The target was an arrestin-like N-terminal domain-containing protein from an unclassified member of the Planctomycetota, and the sequence used may be only one domain of it.

Target sequence: MAKLGIELNGNKTVFAPGEPVEGRIEWHLDANPTALELSLLWYTSGKGTRDVGLCGTHRVEHPGSFGSDNFRFTLPPGPYSFSGRLISLIWTLELTSTPGDETVRQEIVLSPTGKEITLPAISPMPSGQDEPS

The site lay mostly on strands, with two loop stretches at Thr49-Arg50 and Pro99-Gly100. It was chemically mixed: Glu37, Glu94, Asp101 and Glu102 were acidic, Arg50, Arg59 and Arg105 were basic, and Leu41, Val52, Leu54 and Pro99 offered greasy surface. The binder was a nanobody, a single antibody domain that meets its target largely through three variable loops, CDR1 to CDR3. Residues were numbered sequentially along each chain.

Starting binder sequence: QVQLQESGGGLVQSGGSLRLSCAASRNAPLFHTMGWYRQAPGNQRELVASIKLSGSTYYVDSVKGRFTISRDIAENTVYLQMNSLNPEDTAVYYCKGRLVRGTDTPDYWGKGTQVTVSS

The two are predicted to dock like this:
């Protein structure tokens, strides 16, 4: 019956730099966690690369076994989301419980215009994706 | 496929230190949370420390101030520095991880490494 949820305002999942990422987290857990932590971060996936960048964290100390809480993050100028043949850069919200490891994720897109885009098969050049494996 | 391999366990005198390491398979995706658990014979496995992809850490009260968890993202490796060890810390220590990709992937466990603290 344990459940974690992330609800984005307006179900918005595509954002421009500087836009707020706002919403609400919900939880209904079997036990009282020490904390809940919602993180907005990006990570790379693909051949020979492992990198992560943290935008921000929203932490609820001693939240009880059920409840809800609002959150707001401001997106940085980059890096932009992309899905390349060899490497992808993925933005995500990640809500976790501690010490349990209940986890839920919500992917979002950071794009230059904040509009829905078709991500290119090949990475855009301006990101920090020039590191080899 | 994805495997976790612990090292660094052993026998140490009370008051001593050990450093455990847990390496993931080469080219494994990132883990969203990695942790160290321990189990004495006849007891349930219990969380000792964890570290999230964000870098945030958690410690059970009995080890706060004595143990430090850390990770190397590029090497996909997690560490546990254990200082001021006492006999109650004797157990098999297990590394645990769950991949960032896919929320339905199972937990991955190492085989464990024995830590024995003598008086």
């Amino acid at each position: 019956m344990a459940k974690l949820g992330i609800e984005l305002n307006g179900n918005k999942t595509v954002f421009a730099p500087g836009e707020p990422v706002e919403g609400r987290i919900e939880w209904h857990l079997d036990a009282n966690p020490t904390a809940l932590e919602l993180s907005l971060l990006w990570y790379t996936s693909g051949k020979g690369t492992r990198d992560v960048g943290l935008c921000g964290t929203h932490r609820v100390e001693h939240p009880g076994s059920f409840g809800s809480d609002n959150f707001r993050f401001t997106l940085p100028p980059g890096p932009y989301s992309f899905s390349g043949r060899l490497i992808s850069l993925i933005w995500t919200l990640e809500l976790t419980s501690t010490p349990g490891d209940e986890t839920v994720r919500q992917e979002i897109v950071l794009s230059p215009t904040g509009k829905e885009i078709t991500l290119p098969a090949i990475s855009p050049m301006p990101s920090g994706q020039d590191e080899p494996s | 496929q994805v495997q976790l391999q612990e090292s660094g366990g052993g026998l140490v005198q009370s008051g001593g230190s050990l450093r455990l390491s847990c390496a993931a398979s080469r080219n494994a995706p990132l883990f969203h949370t990695m942790g160290w658990y321990r189990q004495a014979p006849g007891n349930q496995r219990e969380l000792v420390a964890s570290i999230k992809l964000s870098g945030s850490t958690y410690y059970v009260d009995s080890v706060k101030g004595r143990f430090t968890i850390s990770r190397d993202i590029a090497e996909n490796t997690v560490y546990l520095q254990m200082n001021s060890l006492n006999p109650e810390d004797t157990a098999v220590y297990y590394c645990k991880g769950r991949l960032v990709r896919g929320t339905d992937t199972p937990d991955y466990w190492g085989k464990g490494t024995q830590v024995t603290v003598s008086s």

All structures and outcomes described here were computed by a prediction model, and none has been tested by experiment.

In the starting model, CDR1 reached Arg50 through the backbone of Ala28, while His32 lay against Glu94, Thr103 and Arg105. In CDR2, Ser54 and Ser56 hydrogen-bonded to Glu37, Leu53 covered Leu41 and Val52, and Tyr58 rested on Thr34, Thr98 and Pro99. In CDR3, Lys96 and Arg98 both formed salt bridges with Asp101. Each step below edited the best design so far, called the template.

The first step was valine 100 to isoleucine, in CDR3. One would expect this variant to bind the target just as tightly as the template, which was kept. The backbone hydrogen bond from Val100 to the target's Arg105 gave way to a glancing contact from Ile100. The two side chains are both greasy and close in size, which may be why so little changed.

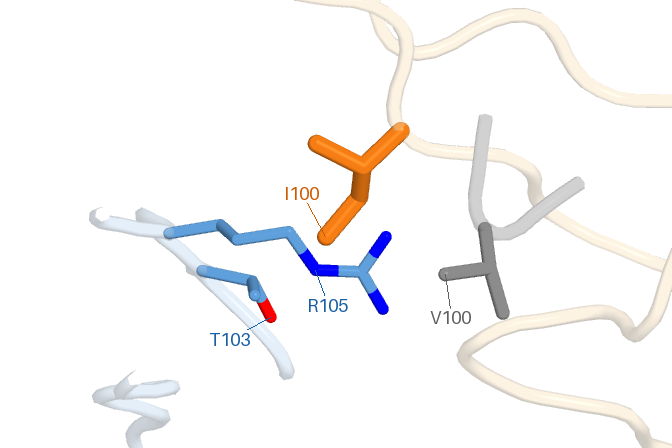
Valine 100 to isoleucine near Thr103 and Arg105 of the target (blue), with the old side chain in gray and the new one in orange. Here and below, any dashes link polar atoms that lie close in one sampled model; the text goes by what most predictions agree on, which may be fewer bonds.

The next step was alanine 28 to glutamine, in CDR1. For this variant the predicted strength of binding persisted, and the template stayed in place. Ala28 had held the target's Arg50 through its backbone, whereas Gln28 only grazed that residue. The contacts alone do not explain why this loss cost nothing.

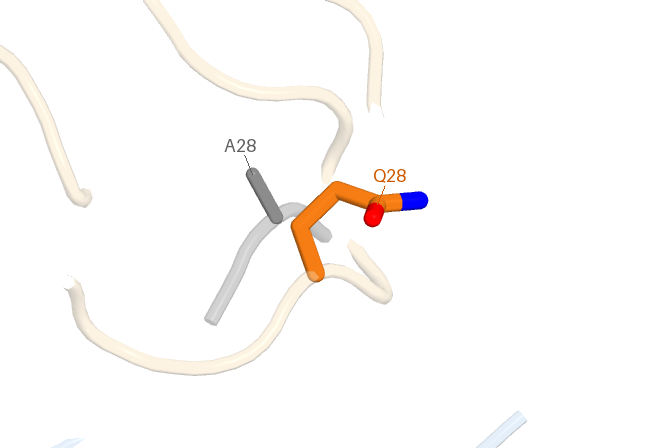
Alanine 28 to glutamine, with no target residue close enough to be drawn.

Four edits then came together: histidine 32 to aspartate, lysine 52 to histidine, threonine 103 to tyrosine and aspartate 107 to arginine. The variant was predicted to bind the target better, and it became the template. Asp32 now sat near Glu94, a like charge that would not be expected to help. His52 exchanged Lys52's contacts with Thr96 and Thr98 for a hydrogen bond to Glu94. Residue 103 had no lasting contact before or after, while Arg107 gained a salt bridge with Asp101. That pairing of opposite charges may have contributed, but the edits were not separated.

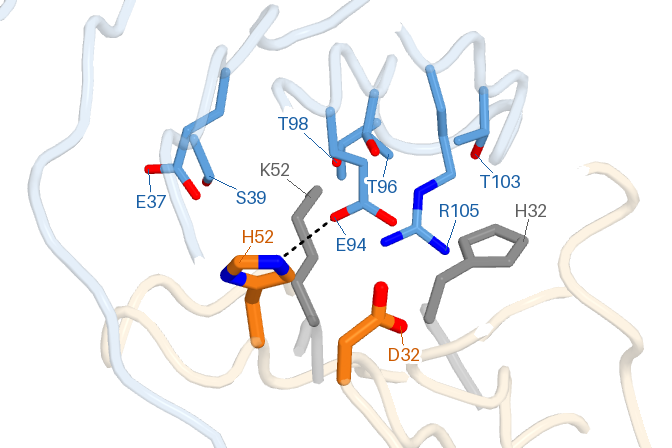
Lysine 52 to histidine and histidine 32 to aspartate, with Glu37, Ser39, Glu94, Thr96, Thr98, Thr103 and Arg105 of the target.

Arginine 101 to isoleucine, in CDR3, followed. The predicted result was that binding held steady, so the template was unchanged. Arg101 had only brushed the target's Arg105, and Ile101 lay against Tyr43 instead. Two positive charges have little to offer each other, so giving up the arginine probably cost little.

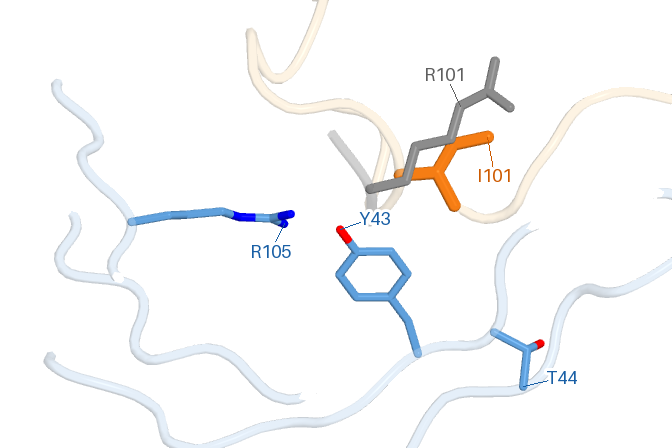
Arginine 101 to isoleucine, with Tyr43, Thr44 and Arg105 of the target.

The next step paired alanine 28 to tyrosine with serine 56 to leucine. In terms of predicted binding, the pair was a step backward from the template, and it was dropped. Tyr28 kept the backbone hydrogen bond to Arg50. In CDR2, Leu56 lost Ser56's hydrogen bond to Glu37 and merely leaned on that residue. A bulky, greasy side chain is a poor partner for a carboxylate, a possible reason for the decline, though the edits were made together.

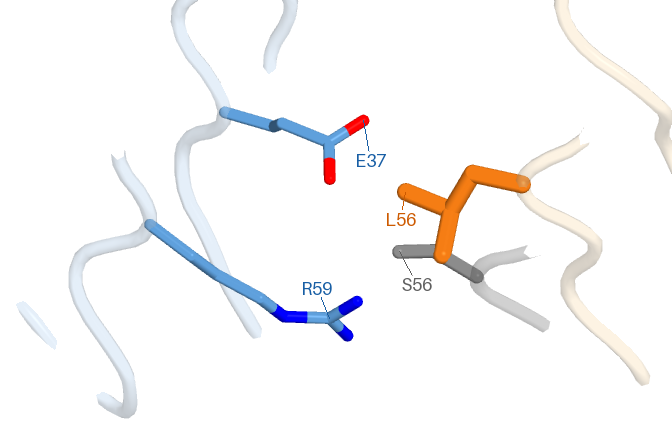
Serine 56 to leucine, with Glu37 and Arg59 of the target.

Another group of four was serine 54 to proline, threonine 57 to proline, lysine 96 to histidine and leucine 99 to isoleucine. One would expect this variant to bind the target far more weakly than the template, which was retained. The model no longer placed the binder reliably, so no new contacts can be read. In the template, Ser54 had bonded to Glu37 and Lys96 had paired with Asp101. Proline restricts the backbone and may have disturbed CDR2, but no single edit can be blamed.

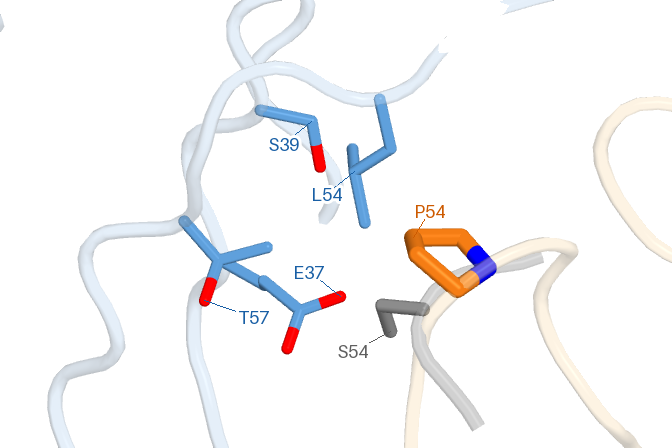
Serine 54 to proline, with Glu37, Ser39, Leu54 and Thr57 of the target.

Tyrosine 58 to leucine, at the edge of CDR2, was next combined with arginine 101 to isoleucine. For this variant the predicted strength of binding persisted, and the template was not replaced. Leu58 kept the contact with Thr98 but lost those that Tyr58 had made with Thr34 and Pro99, and Leu47 of the framework also left Pro99. Ile101 found no stable partner. Leucine remained greasy enough to cover part of the patch, which may have limited the damage.

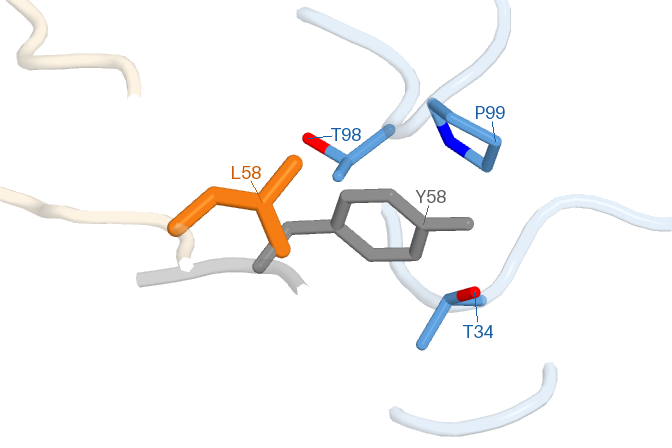
Tyrosine 58 to leucine, with Thr34, Thr98 and Pro99 of the target.

The following step joined aspartate 32 to serine with serine 54 to alanine. The variant was predicted to bind the target worse, and the template stood. Ser32 replaced an awkward like-charge approach to Glu94 with hydrogen bonds to Glu94 and Arg105, which looked favorable. Ala54, however, could not keep the side-chain hydrogen bond to Glu37 and only touched Leu54. That loss may have outweighed the gain, although the two edits were not tested apart.

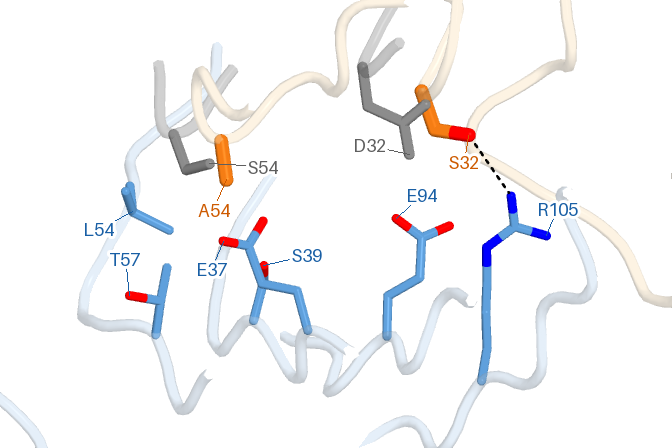
Serine 54 to alanine and aspartate 32 to serine, with Glu37, Ser39, Leu54, Thr57, Glu94 and Arg105 of the target.

Serine 56 to asparagine was then made alone. The predicted result was that binding deteriorated, and the edit was not carried forward. Asn56 kept the hydrogen bond to Glu37 and added contact with it, while Ala28 lost its backbone bond to Arg50. Keeping the hydrogen bond was therefore not sufficient. Asparagine, like leucine, is larger than serine, so this spot may simply favor a small side chain.

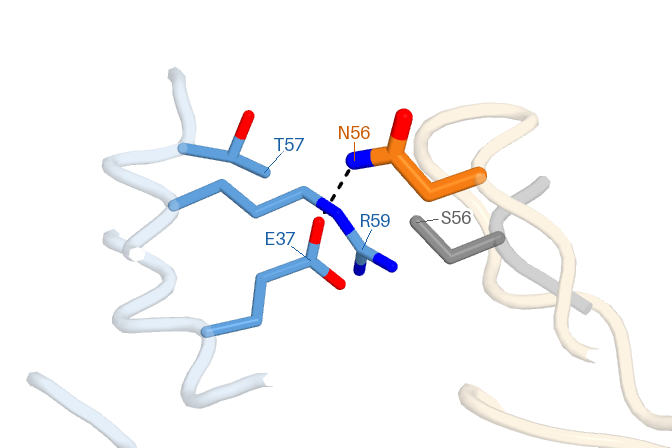
Serine 56 to asparagine, with Glu37, Thr57 and Arg59 of the target.

Next came serine 54 to lysine, also a single edit. In terms of predicted binding, it was a large step backward from the template, which was kept. Ser54 had hydrogen-bonded to Glu37, but with Lys54 the binder could not be placed dependably. Opposite charges might have suggested a gain here. The much longer side chain may have been too large for the position.

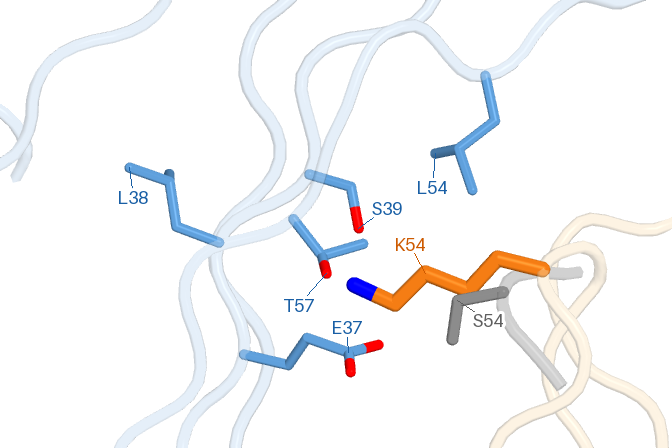
Serine 54 to lysine, with Glu37, Leu38, Ser39, Leu54 and Thr57 of the target.

Phenylalanine 31 to leucine and arginine 98 to glutamine were introduced together. One would expect this variant to bind the target more tightly than the template, and it took over that role. Residue 31 had no lasting contact in either form. Gln98 gave up Arg98's salt bridge with Asp101 for hydrogen bonds to the backbone of Asp101 and to Thr103, and His52 gained contact with Thr96. A neutral, polar side chain suits such hydrogen bonding, but the credit cannot be divided.

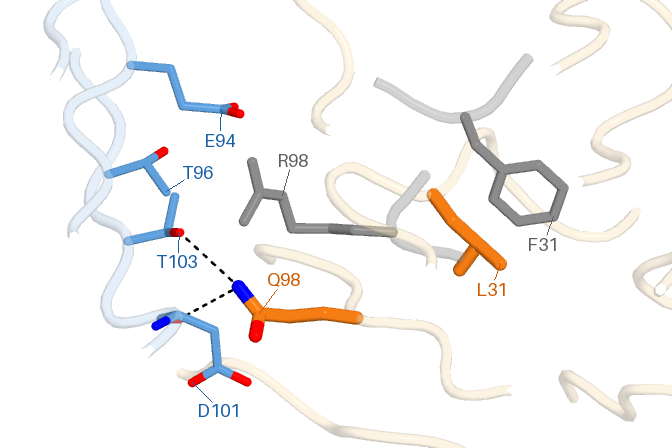
Arginine 98 to glutamine and phenylalanine 31 to leucine, with Glu94, Thr96, Asp101 and Thr103 of the target.

Histidine 52 to leucine was the next edit. For this variant the predicted strength of binding grew, and it became the template. His52 had hydrogen-bonded to Glu94 and Thr96, whereas Leu52 lay against Glu37 and Thr96, and Tyr58 regained contact with Thr34. The gain suggests that a greasy side chain at this position was worth more than the polar contacts it replaced.

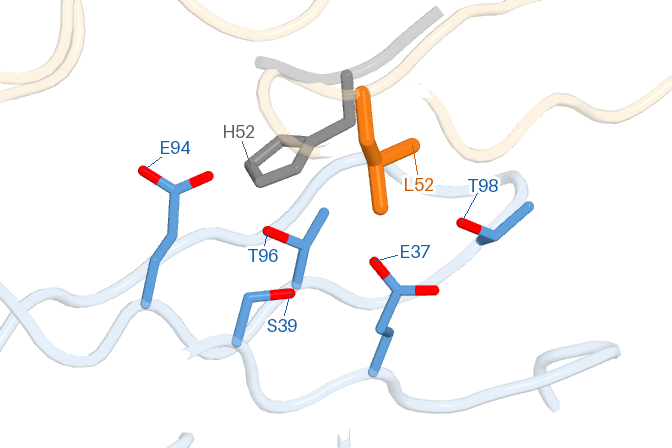
Histidine 52 to leucine, with Glu37, Ser39, Glu94, Thr96 and Thr98 of the target.

Proline 29 to valine, in CDR1, came next. The variant was predicted to bind the target far worse, so the template remained. Pro29 had only grazed Arg50, and Val29 touched nothing steadily, while Arg107 gained a salt bridge with Asp101. The contacts do not account for so large a loss. Proline is unusually rigid, and its removal may have loosened the loop.

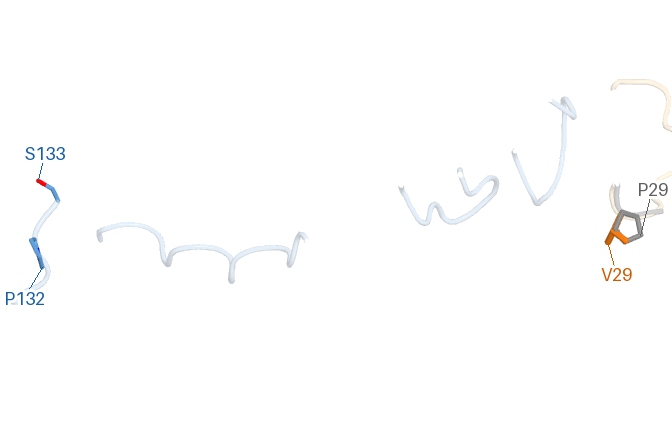
Proline 29 to valine, with Pro132 and Ser133 of the target.

One residue along, leucine 30 was changed to tryptophan. The predicted result was that binding deteriorated sharply, and the edit was discarded. Both side chains lay against Arg50, but with Trp30 the whole binder shifted. Asp32 and Arg107 gained salt bridges with Arg50 and Asp101, while Arg26 and Ala28 lost their backbone bonds to Arg50. Tryptophan's bulk may have forced the move.

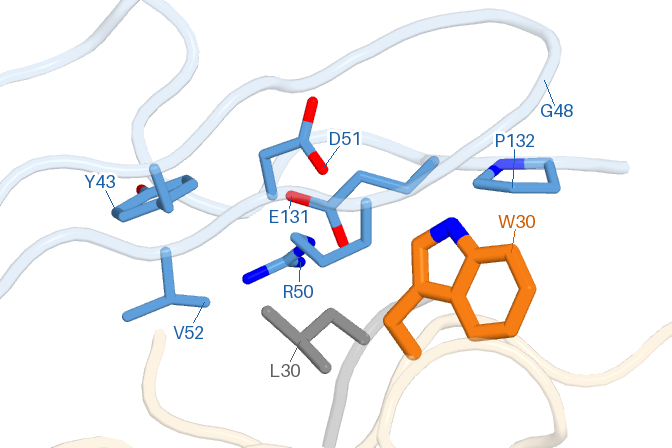
Leucine 30 to tryptophan, with Tyr43, Gly48, Arg50, Asp51, Val52, Glu131 and Pro132 of the target.

Proline 29 to methionine was then combined with leucine 52 to lysine. In terms of predicted binding, the pair was a step backward from the template, which was kept. Met29 brushed Ser45 and Arg50. Lys52 held Thr96 and bonded to the backbone of Ser97, but lost Glu37, and Tyr58 lost Thr34. Replacing a greasy side chain with a charged one may have hurt, though the change at Pro29 could equally have contributed.

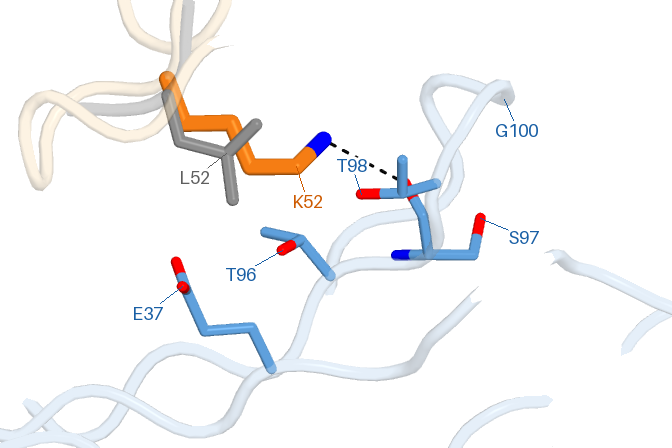
Leucine 52 to lysine, with Glu37, Thr96, Ser97, Thr98 and Gly100 of the target.

Threonine 33 to isoleucine was also tried in CDR1. One would expect this variant to bind the target far more weakly than the template, which was left unchanged. Thr33 had made only light contact with Thr96 and Asp101, and with Ile33 no dependable placement was obtained. Isoleucine is larger and lacks the hydroxyl group, either of which may have mattered beside Asp101.

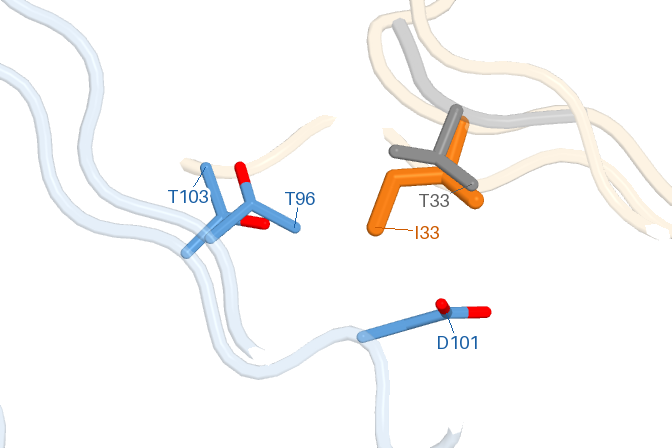
Threonine 33 to isoleucine, with Thr96, Asp101 and Thr103 of the target.

The best design was therefore the template set by histidine 52 to leucine, which also carried the edits at 31, 32, 98, 103 and 107. It was predicted to bind far better than the starting binder.

Final binder sequence: QVQLQESGGGLVQSGGSLRLSCAASRNAPLLDTMGWYRQAPGNQRELVASILLSGSTYYVDSVKGRFTISRDIAENTVYLQMNSLNPEDTAVYYCKGQLVRGYDTPRYWGKGTQVTVSS

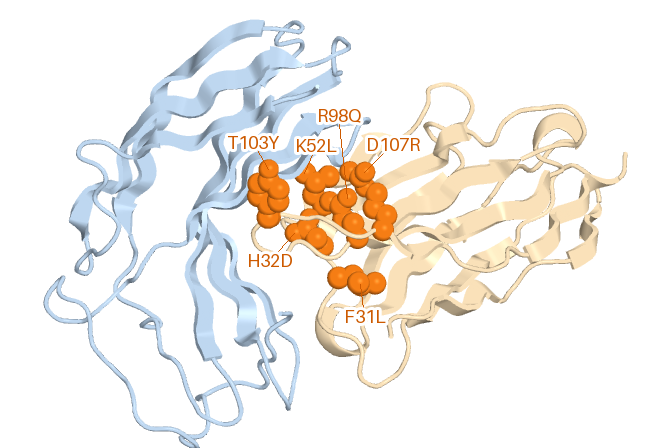
The whole final complex, with the target in pale blue, the binder in pale orange and the side chains that differ from the start as orange spheres.

Taken together, the predictions favored a binder that met this target with small polar side chains at Glu37, greasy ones beside it, and a well-shaped CDR1. Ser54 and Ser56 both hydrogen-bonded to Glu37. Every replacement at either position accompanied a predicted loss, and lysine 54 and asparagine 56 did so alone, so bulk was best avoided there. Position 52 favored leucine over histidine, and lysine also fared worse there, though alongside another edit. Leu53, over Leu41 and Val52, and Leu47, against Pro99, supplied further greasy contact but were never edited.

In CDR1, the backbones of Arg26 and Ala28 held Arg50. Pro29, Leu30 and Thr33 were best left alone, since valine, tryptophan and isoleucine there each brought a large predicted loss. Near Asp101, Lys96 offered a matching positive charge, and Arg107 and a neutral Gln98 added polar contacts, but their separate worth remained unresolved. So did that of Asp32, which sat between the repelling Glu94 and the attractive Arg105. Positions 28, 100 and 101 tolerated the single changes tried, and leucine at 58 was tolerated alongside isoleucine 101, so these were the freer places to vary.